The target is a cytidylate kinase-like family protein from Staphylococcaceae.

Target sequence: MERQYIVFTSEYGSGARLIARKLAETLNIPFYGEEDLLIETAKYLEIDTQVLHNFDQYGEVAEIDTEKIIDGYKAVILNIVRKGPCILMERGADYILRDVCSFLNVYVYAPNITKKIERAVKIAGQSEENAKAFIQQQEQSRAAFYQQYTDITRAELSEYDLCINSDTFTGSALDMSICVDIIKSALQ

Starting binder: EKLTIEEKLELKKALEKELKKIYEKAEKKIKKSGSGSDSDYALKRLEEIYWDIDDAIDFIFGLYI

Structure prediction before any mutation:
Amino acid sequence: MERQYIVFTSEYGSGARLIARKLAETLNIPFYGEEDLLIETAKYLEIDTQVLHNFDQYGEVAEIDTEKIIDGYKAVILNIVRKGPCILMERGADYILRDVCSFLNVYVYAPNITKKIERAVKIAGQSEENAKAFIQQQEQSRAAFYQQYTDITRAELSEYDLCINSDTFTGSALDMSICVDIIKSALQ
Amino acid sequence: EKLTIEEKLELKKALEKELKKIYEKAEKKIKKSGSGSDSDYALKRLEEIYWDIDDAIDFIFGLYI
């Protein structure tokens, strides 16, 4: 396999960002996360970063042309891939790059909802009920981004080259190092 | 007064950088102190703690988790 690019899409709490960063370190290539892409796209479009973030999450801001936003993300992502091999996370990179270059399209999920709730309660001091609502909101926001900007159904198995259960909190099928090794093997 | 996105992300990146330094130092010490099942267990526990703290950083300061 001669792919020089990897795109990650993930569930909340799957550890995908950490897996992607460790993979990027192992391969000695840069990693561009969701926040990196947001900042660069807001700069490119010359709009307030908070305004773009709110629109991406909630669709709440009037006066932003949706077509302009996807064009902004496209311009930023295309500029990034032109610089050389890299790893990209979310923000419709799989949609944008589908006609541009060959990439390994990876979906990472962690099905243990109990562990996600426990962490939100323990870390943020939230009630179990609030933690559940928070987790649901994060997944809804991820789906809303794809609905606003792409025609791809997020988390559809047919969209990905590799889907990894990364349940990283204990008793899971895989740990981070194994996930990195699996992805490296798929690049071969 | 709320932190701006840029301030939140600057803090997030600073914490991630320090967490990584601590993780790598601890990892080296565990590897130096031995090999085998005890060392493997300690390395797995260290990695679990790293992910827990990374998740906490994202939960408090991240935008997209």
């Amino acid at each position: 396999m001669e792919r020089q690019y990897i795109v990650f899409t993930s569930e909340y709490g799957s550890g995908a960002r950490l897996i992607a960063r460790k993979l990027a370190e192992t391969l000695n290539i840069p990693f561009y996360g969701e926040e990196d892409l947001l900042i660069e796209t807001a700069k490119y479009l010359e709009i307030d970063t908070q305004v773009l973030h709110n629109f991406d999450q909630y669709g709440e801001v009037a006066e932003i042309d949706t077509e302009k936003i996807i064009d902004g993300y496209k311009a930023v992502i295309l500029n990034i891939v032109r610089k050389g091999p890299c790893i990209l996370m979310e923000r419709g990179a799989d949609y944008i790059l589908r006609d541009v270059c060959s990439f390994l399209n990876v979906y990472v999920y962690a099905p243990n909802i109990t562990k996600k709730i426990e962490r939100a309660v323990k870390i943020a001091g939230q009630s179990e009920e609030n933690a559940k609502a928070f987790i649901q909101q994060q997944e809804q926001s991820r789906a809303a981004f794809y609905q606003q900007y792409t025609d791809i159904t997020r988390a559809e198995l047919s969209e990905y080259d590799l889907c990894i259960n990364s349940d990283t909190f204990t008793g899971s099928a895989l740990d981070m190092s194994i996930c990195v090794d699996i992805i490296k093997s798929a690049l071969q | 007064e709320k932190l701006t996105i840029e301030e939140k992300l600057e803090l997030k990146k600073a914490l991630e950088k320090e967490l990584k330094k601590i993780y790598e130092k601890a990892e080296k010490k565990i590897k130096k102190s031995g090999s085998g099942s005890d060392s493997d267990y300690a390395l797995k526990r260290l990695e679990e703690i790293y992910w827990d703290i990374d998740d906490a950083i994202d939960f408090i300061f991240g935008l997209y988790i």

Binding has not been measured, and every structure and outcome here is a computed prediction.

## Mutant 1

Problem: What does Lys12Val, in the binder's first helix, do to the starting design?

Solution: Predicted binding is about the same, so the starting design remains the current lead. Lys12 forms a salt bridge with target Glu35 but also sits near the positive charge of target Arg17. Valine gives up both the attraction and the repulsion, which may roughly cancel.

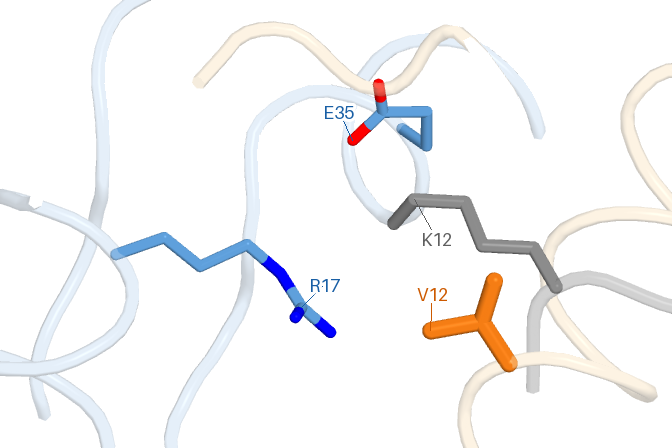
Lys12Val beside target Arg17 and Glu35, with the old side chain gray, the new one orange and target residues blue. These views use one predicted model apiece and draw its polar contacts as dashes; a bond that most other predictions lack is treated as absent in the text.

## Mutant 2

Problem: How does the binder fare with Tyr50Ser in its second helix?

Solution: No real change is predicted, and the mutation is not kept. Tyr50 rests against target Leu18, whereas the small serine makes no lasting contact. This particular packing seems to contribute little.

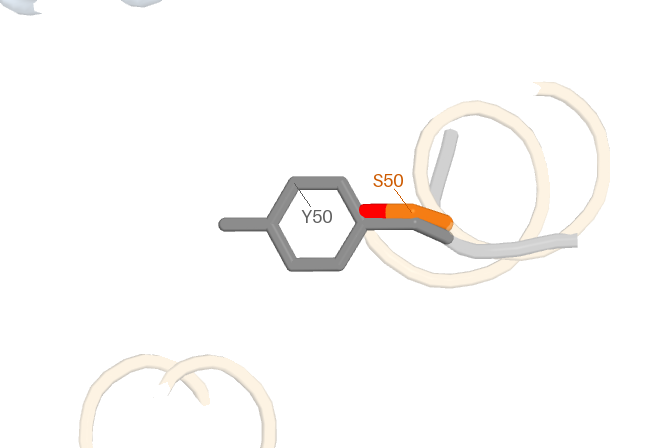
Tyr50Ser, with the old binder overlaid on the new pose and no target residue near enough to draw.

## Mutant 3

Problem: What follows from pairing Glu48Asp in the second helix with Tyr64Ala in the binder's C-terminal loop?

Solution: This mutant is expected to be a stronger binder and becomes the current lead. Glu48 only grazes target Thr170, while the shorter aspartate hydrogen bonds to the backbone of target Ala173. Tyr64 lies against target Glu34, Glu35, Leu38, His53 and Arg91; alanine instead meets target Phe134 and Gln138. The new hydrogen bond or a less bulky loop could account for the gain, but neither mutation is tested alone.

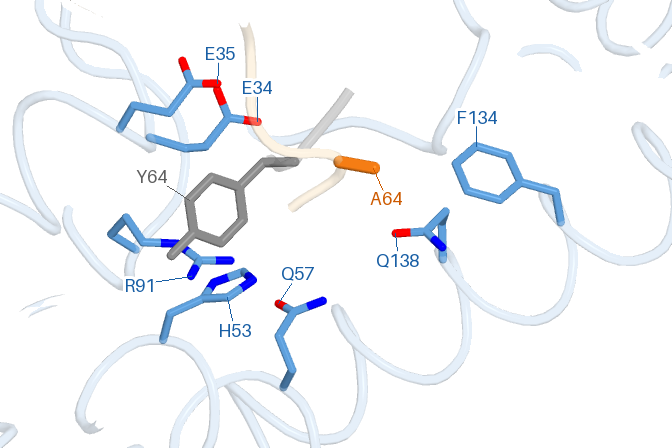
Tyr64Ala among target Glu34, Glu35, His53, Arg91, Phe134 and Gln138.

## Mutant 4

Problem: Glu6Met and Trp51Tyr alter one residue in each helix. What is the result?

Solution: It is a predicted loss. Methionine still touches target Ile39 and Thr49 but lacks the glutamate's hydrogen bond to Thr49. Trp51 spans target Leu18, Arg21, Lys22 and Met176; the smaller tyrosine keeps only Leu18 and adds a hydrogen bond to target Arg119. Either mutation could be responsible, and both are dropped.

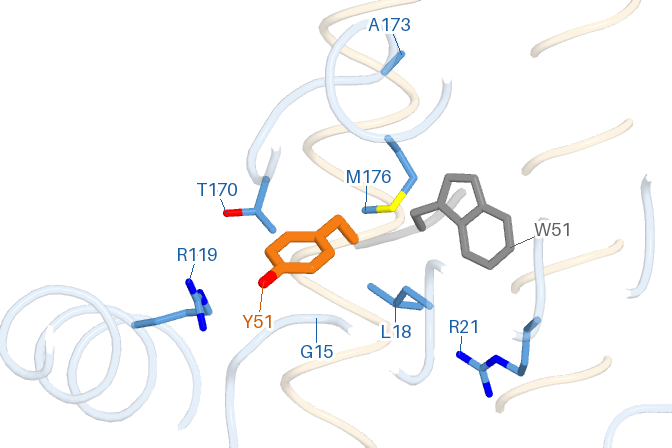
Trp51Tyr with target Leu18, Arg21, Arg119 and Met176.

## Mutant 5

Problem: How does an aromatic ring in the first helix, Lys12Tyr, affect the current lead?

Solution: The mutant is expected to be a much weaker binder and is discarded. Tyrosine trades the salt bridge with target Glu35 for a hydrogen bond to target Arg17, and the binder shifts position. Since valine gives up the same bridge without penalty, the likelier trouble is fitting in the large ring.

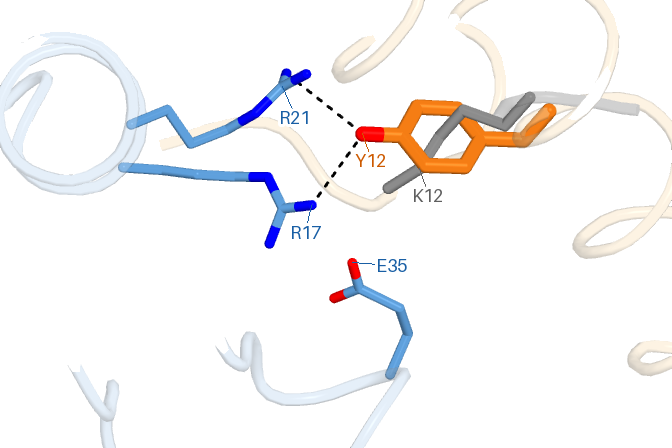
Lys12Tyr near target Arg17, Arg21 and Glu35.

## Mutant 6

Problem: What happens with Ala56Leu in the second helix and Leu63Met in the loop?

Solution: Predicted binding holds level, and the current lead stays. Where alanine just brushes target Ile123, leucine packs against Ile123 and Ala124, though binder Phe59 loses its Ile123 contact. Residue 63 leaves target Glu35 and His53 for Gln126 and Phe134. The contacts appear to be redistributed with no net benefit.

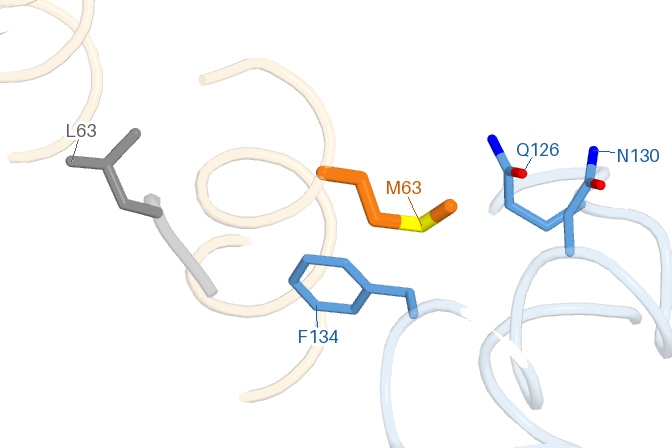
Leu63Met by target Gln126, Asn130 and Phe134, with the old binder overlaid on the new pose.

## Mutant 7

Problem: Near the start of the first helix, what does Ile5Phe do?

Solution: A weaker binder is expected, so isoleucine stays. Ile5 nestles among target Leu38, Ile39, Thr49, Gln50 and His53, while phenylalanine misses Ile39 and Gln50. Both are hydrophobic, which suggests that the flat ring is a poorer match in shape.

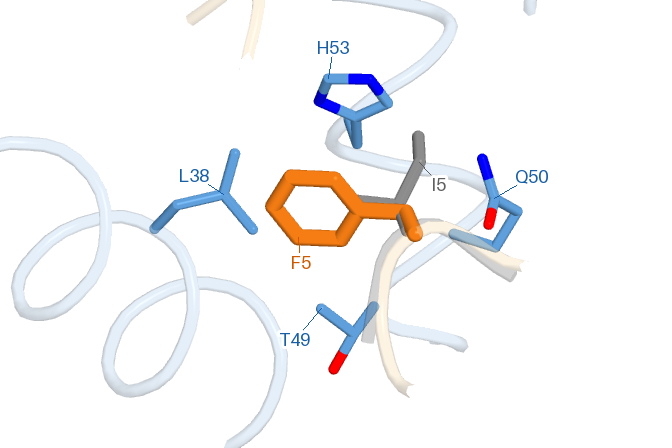
Ile5Phe, in overlay, with target Leu38, Thr49, Gln50 and His53.

## Mutant 8

Problem: Ile65Pro changes the binder's C-terminal residue. How does it compare?

Solution: The prediction is a loss, and proline is not adopted. Ile65 touches target Glu34, Glu35, His53 and Gln57, and its backbone hydrogen bonds to target Arg142. Proline contacts only target Tyr12. Its ring restricts the backbone, which may matter more than the missing contacts.

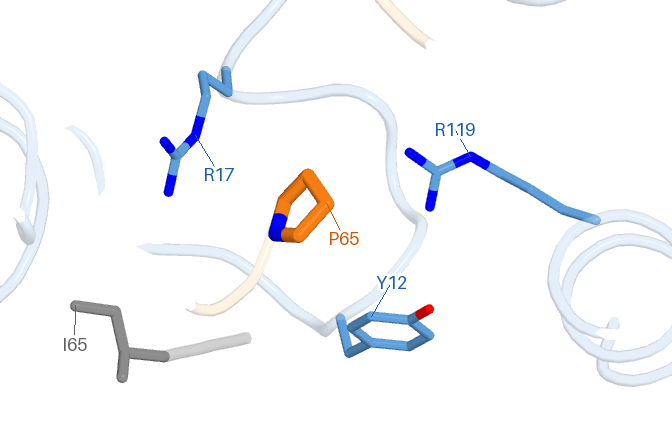
Ile65Pro, in overlay, with target Tyr12, Arg17 and Arg119.

## Mutant 9

Problem: What comes of Lys12Arg and Glu16Leu, a turn apart on the first helix?

Solution: Together they give a predicted loss and are set aside. Arginine preserves the salt bridge to target Glu35 but lies near target Arg21 as well as Arg17. Leucine removes the salt bridge from Glu16 to Arg21. Both changes plausibly worsen the charge match with this basic patch, though their shares cannot be separated.

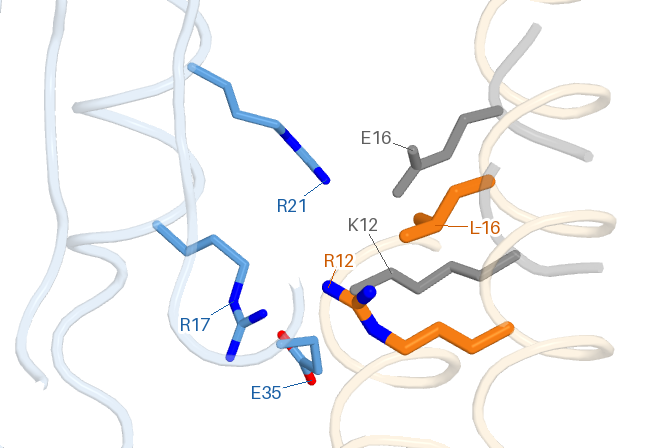
Lys12Arg and Glu16Leu facing target Arg17, Arg21 and Glu35.

## Mutant 10

Problem: How do Glu6Pro in the first helix and Asp52Ala in the second affect the design?

Solution: It is expected to be a weaker binder, and neither is kept. Proline still touches target Thr49 but forfeits the hydrogen bond to it and the contact with target Ile39. Alanine abandons the aspartate's salt bridge to target Lys122. Either missing polar link could contribute.

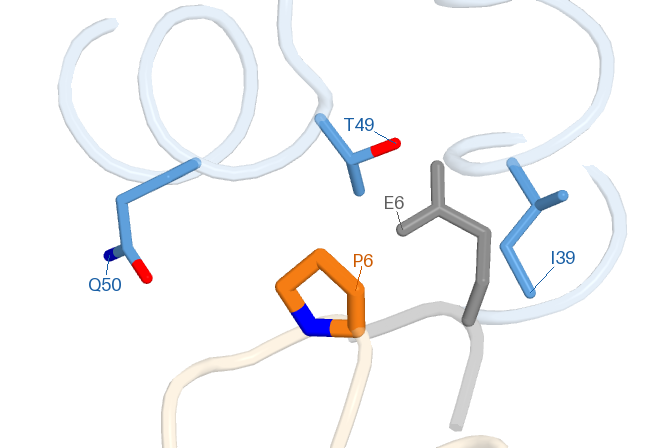
Glu6Pro beside target Ile39, Thr49 and Gln50.

## Mutant 11

Problem: What is the effect of Ile5Leu together with Asp58Trp, late in the second helix?

Solution: A loss is predicted, leaving the current lead in place. Leucine reaches target Thr49, Gln50 and His53 but, unlike isoleucine, not Leu38 or Ile39. Tryptophan leans on target Arg17 and Glu35, removing a like-charge pairing with Glu35 but also the salt bridge to Arg17. Poorer packing, the lost bridge or both may be the cause.

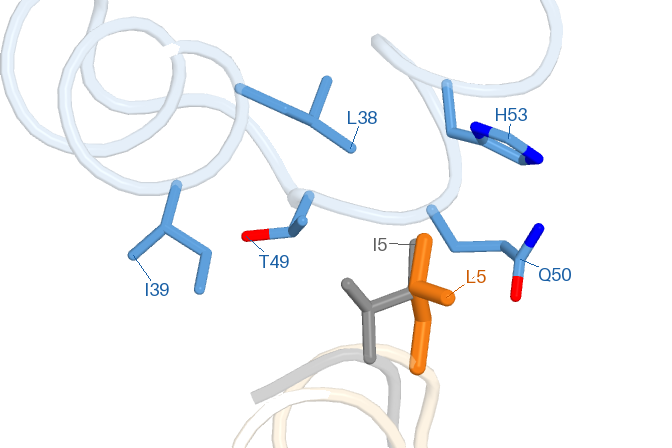
Ile5Leu among target Leu38, Ile39, Thr49, Gln50 and His53.

## Mutant 12

Problem: Lys12Ser and Trp51Gln put a neutral polar residue in each helix. What follows?

Solution: The predicted loss is large, and the pair is rejected. Serine loses the bridge to target Glu35 and finds no stable partner. Glutamine retains target Leu18 but not the tryptophan's contacts with Arg21, Lys22 and Met176. The earlier tolerance of valine at position 12 casts suspicion on Trp51Gln, without isolating it.

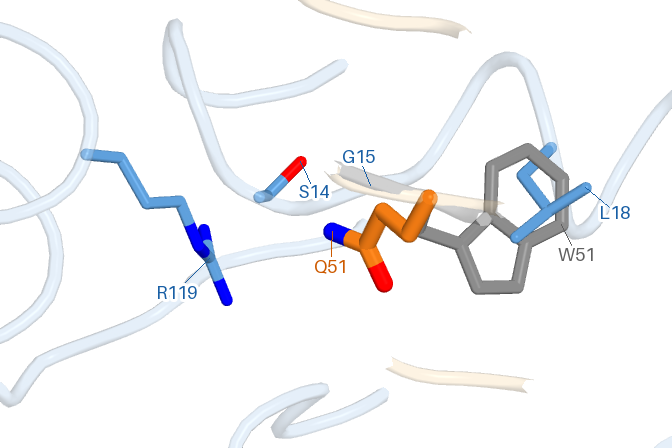
Trp51Gln, in overlay, with target Ser14, Gly15, Leu18 and Arg119.

## Mutant 13

Problem: Does Asp55Val, in the second helix, change predicted binding?

Solution: Yes, it is expected to make a weaker binder, so aspartate stays. The side chain's contact moves from target Leu18 to Arg119, and binder Ile5 and Glu6 both lose target Ile39. An acid may suit these arginine-rich surroundings better, and valine generally favors helices less than most residues do.

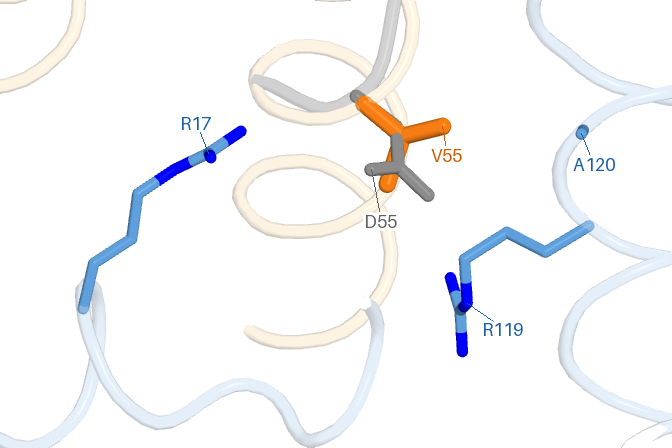
Asp55Val, in overlay, with target Arg17, Arg119 and Ala120.

## Mutant 14

Problem: What does Ile65Gly do at the binder's C-terminus?

Solution: It brings a predicted gain, and this mutant is now the current lead. Glycine keeps none of the isoleucine's contacts, including those with target Glu34 and His53, but binder Leu63 newly settles against target Glu34 and Leu38. A small, flexible end may let Leu63 seat better, which would also fit the loss with rigid proline.

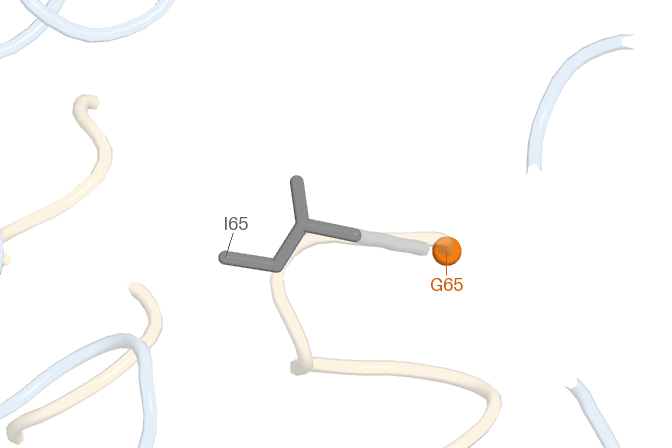
Ile65Gly, in overlay, with no target residue near enough to draw.

## Mutant 15

Problem: How does the design respond to Leu9Lys in the first helix plus Gly62Ser in the loop?

Solution: Weaker binding is expected, and neither mutation is carried forward. Lysine keeps the leucine's contacts with target Glu35 and Ile39 and adds a salt bridge to target Asp36. Residue 62 goes from skimming target Glu35 to skimming Phe134 and Gln138. The binder shifts, and its Glu47 and Asp48 lose their links to target Lys22 and Ala173, which may outweigh the new bridge.

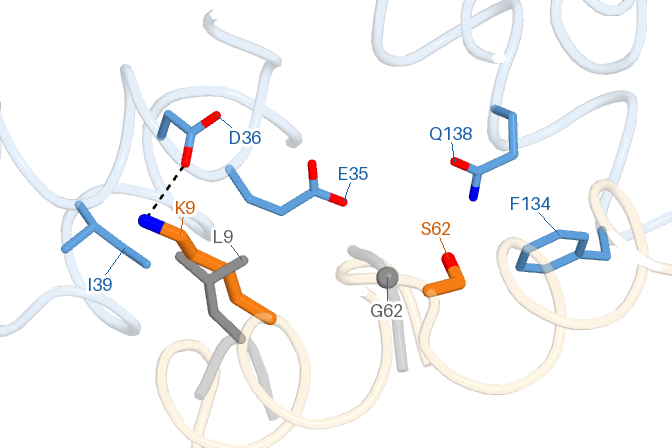
Leu9Lys and Gly62Ser with target Glu35, Asp36, Ile39, Phe134 and Gln138.

## Mutant 16

Problem: What happens when the loop takes both Leu63Pro and Gly65Pro?

Solution: A large loss is predicted, so the current lead stands. Leu63 lies against target Glu34, Glu35, Leu38 and His53, of which proline holds only His53. Pro65 replaces a contact-free glycine and hardly reaches target His53 and Tyr58. Lost packing and a stiffened loop are both plausible causes.

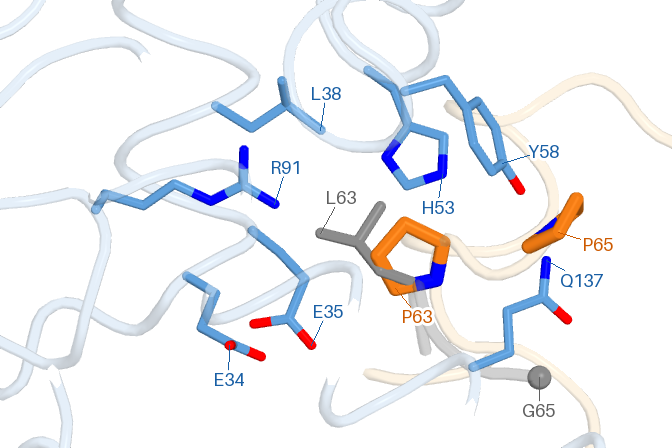
Leu63Pro and Gly65Pro with target Glu34, Glu35, Leu38, His53 and Tyr58.

## Mutant 17

Problem: What does Leu9Lys do by itself?

Solution: Predicted binding is essentially unchanged, and leucine stays. Lysine again touches target Glu35 and Ile39 and bridges to Asp36, while binder Glu47 loses its bridge to target Lys22, perhaps an even trade. The loss in mutant 15 therefore points to Gly62Ser, alone or in combination with the lysine.

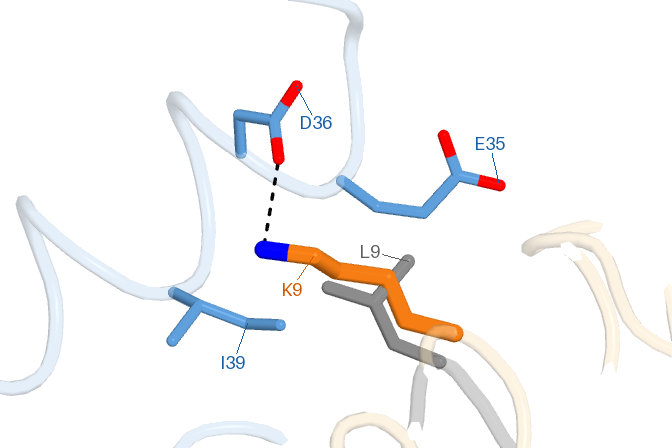
Leu9Lys beside target Glu35, Asp36 and Ile39.

## Mutant 18

Problem: How does Tyr50Arg, in the second helix, compare with the current lead?

Solution: It is expected to be a stronger binder and takes over as the current lead. Tyr50 by now hydrogen bonds to target Glu25, and arginine makes that link a salt bridge. The attraction apparently outweighs the nearby positive charge of target Arg21. Serine's neutral result fits the idea that the benefit comes from adding arginine rather than removing the ring.

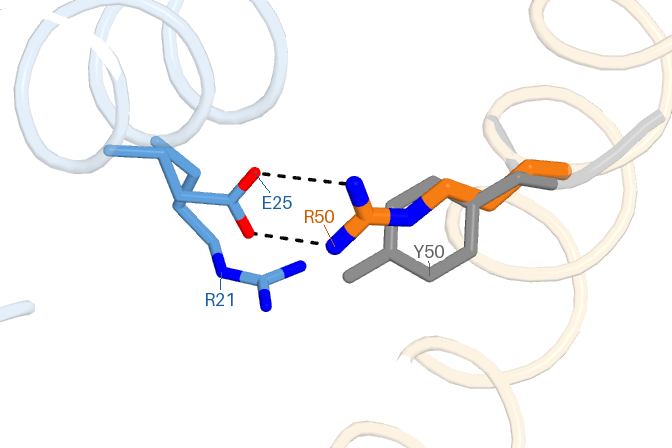
Tyr50Arg with target Arg21 and Glu25.

## The resulting design

Mutant 18 is the best design overall. It carries Glu48Asp, Tyr50Arg, Tyr64Ala and Ile65Gly, and is expected to be a much stronger binder than the starting design, with a confidently predicted interface.

Final binder: EKLTIEEKLELKKALEKELKKIYEKAEKKIKKSGSGSDSDYALKRLEDIRWDIDDAIDFIFGLAG

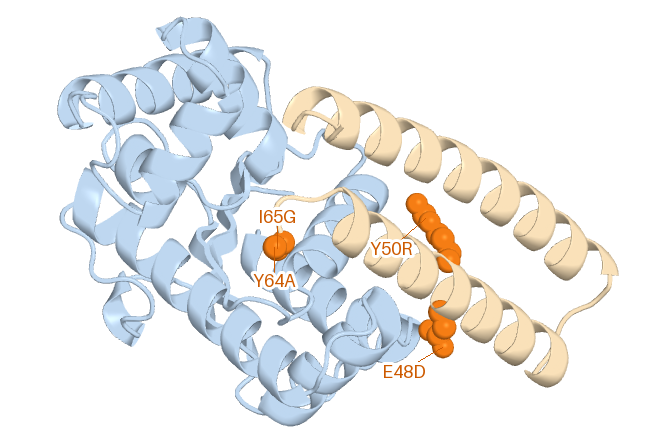
The whole final complex, with the target pale blue, the binder pale orange and side chains that differ from the start as orange spheres.

## What this target wants

The predictions favor hydrophobic anchors of particular shapes: binder Ile5 against target Leu38, Ile39 and His53, and the broad ring of Trp51 against target Arg21, Lys22 and Met176. Binder Leu63 covers target Glu34, Glu35 and Leu38, and Phe59, never varied, rests on target Ile123 and its neighbors.

They also favor matching charges. Binder acids at 16, 54, 55 and 58 face the patch formed by target Arg17, Arg21 and Arg119, while binder Arg50 pairs with target Glu25. Binder Glu6 and Asp48 supply hydrogen bonds to target Thr49 and Ala173. Several of these preferences rest only on contacts or paired mutations, and salt bridges at binder positions 9 and 12 appear optional.

In the loop, the predictions favor small residues around Leu63: glycine at 62 and 65, and alanine at 64. They argue against proline in that loop, tyrosine at 12, phenylalanine at 5, smaller side chains at 51, and hydrophobic replacements for the acids that face the target's arginines.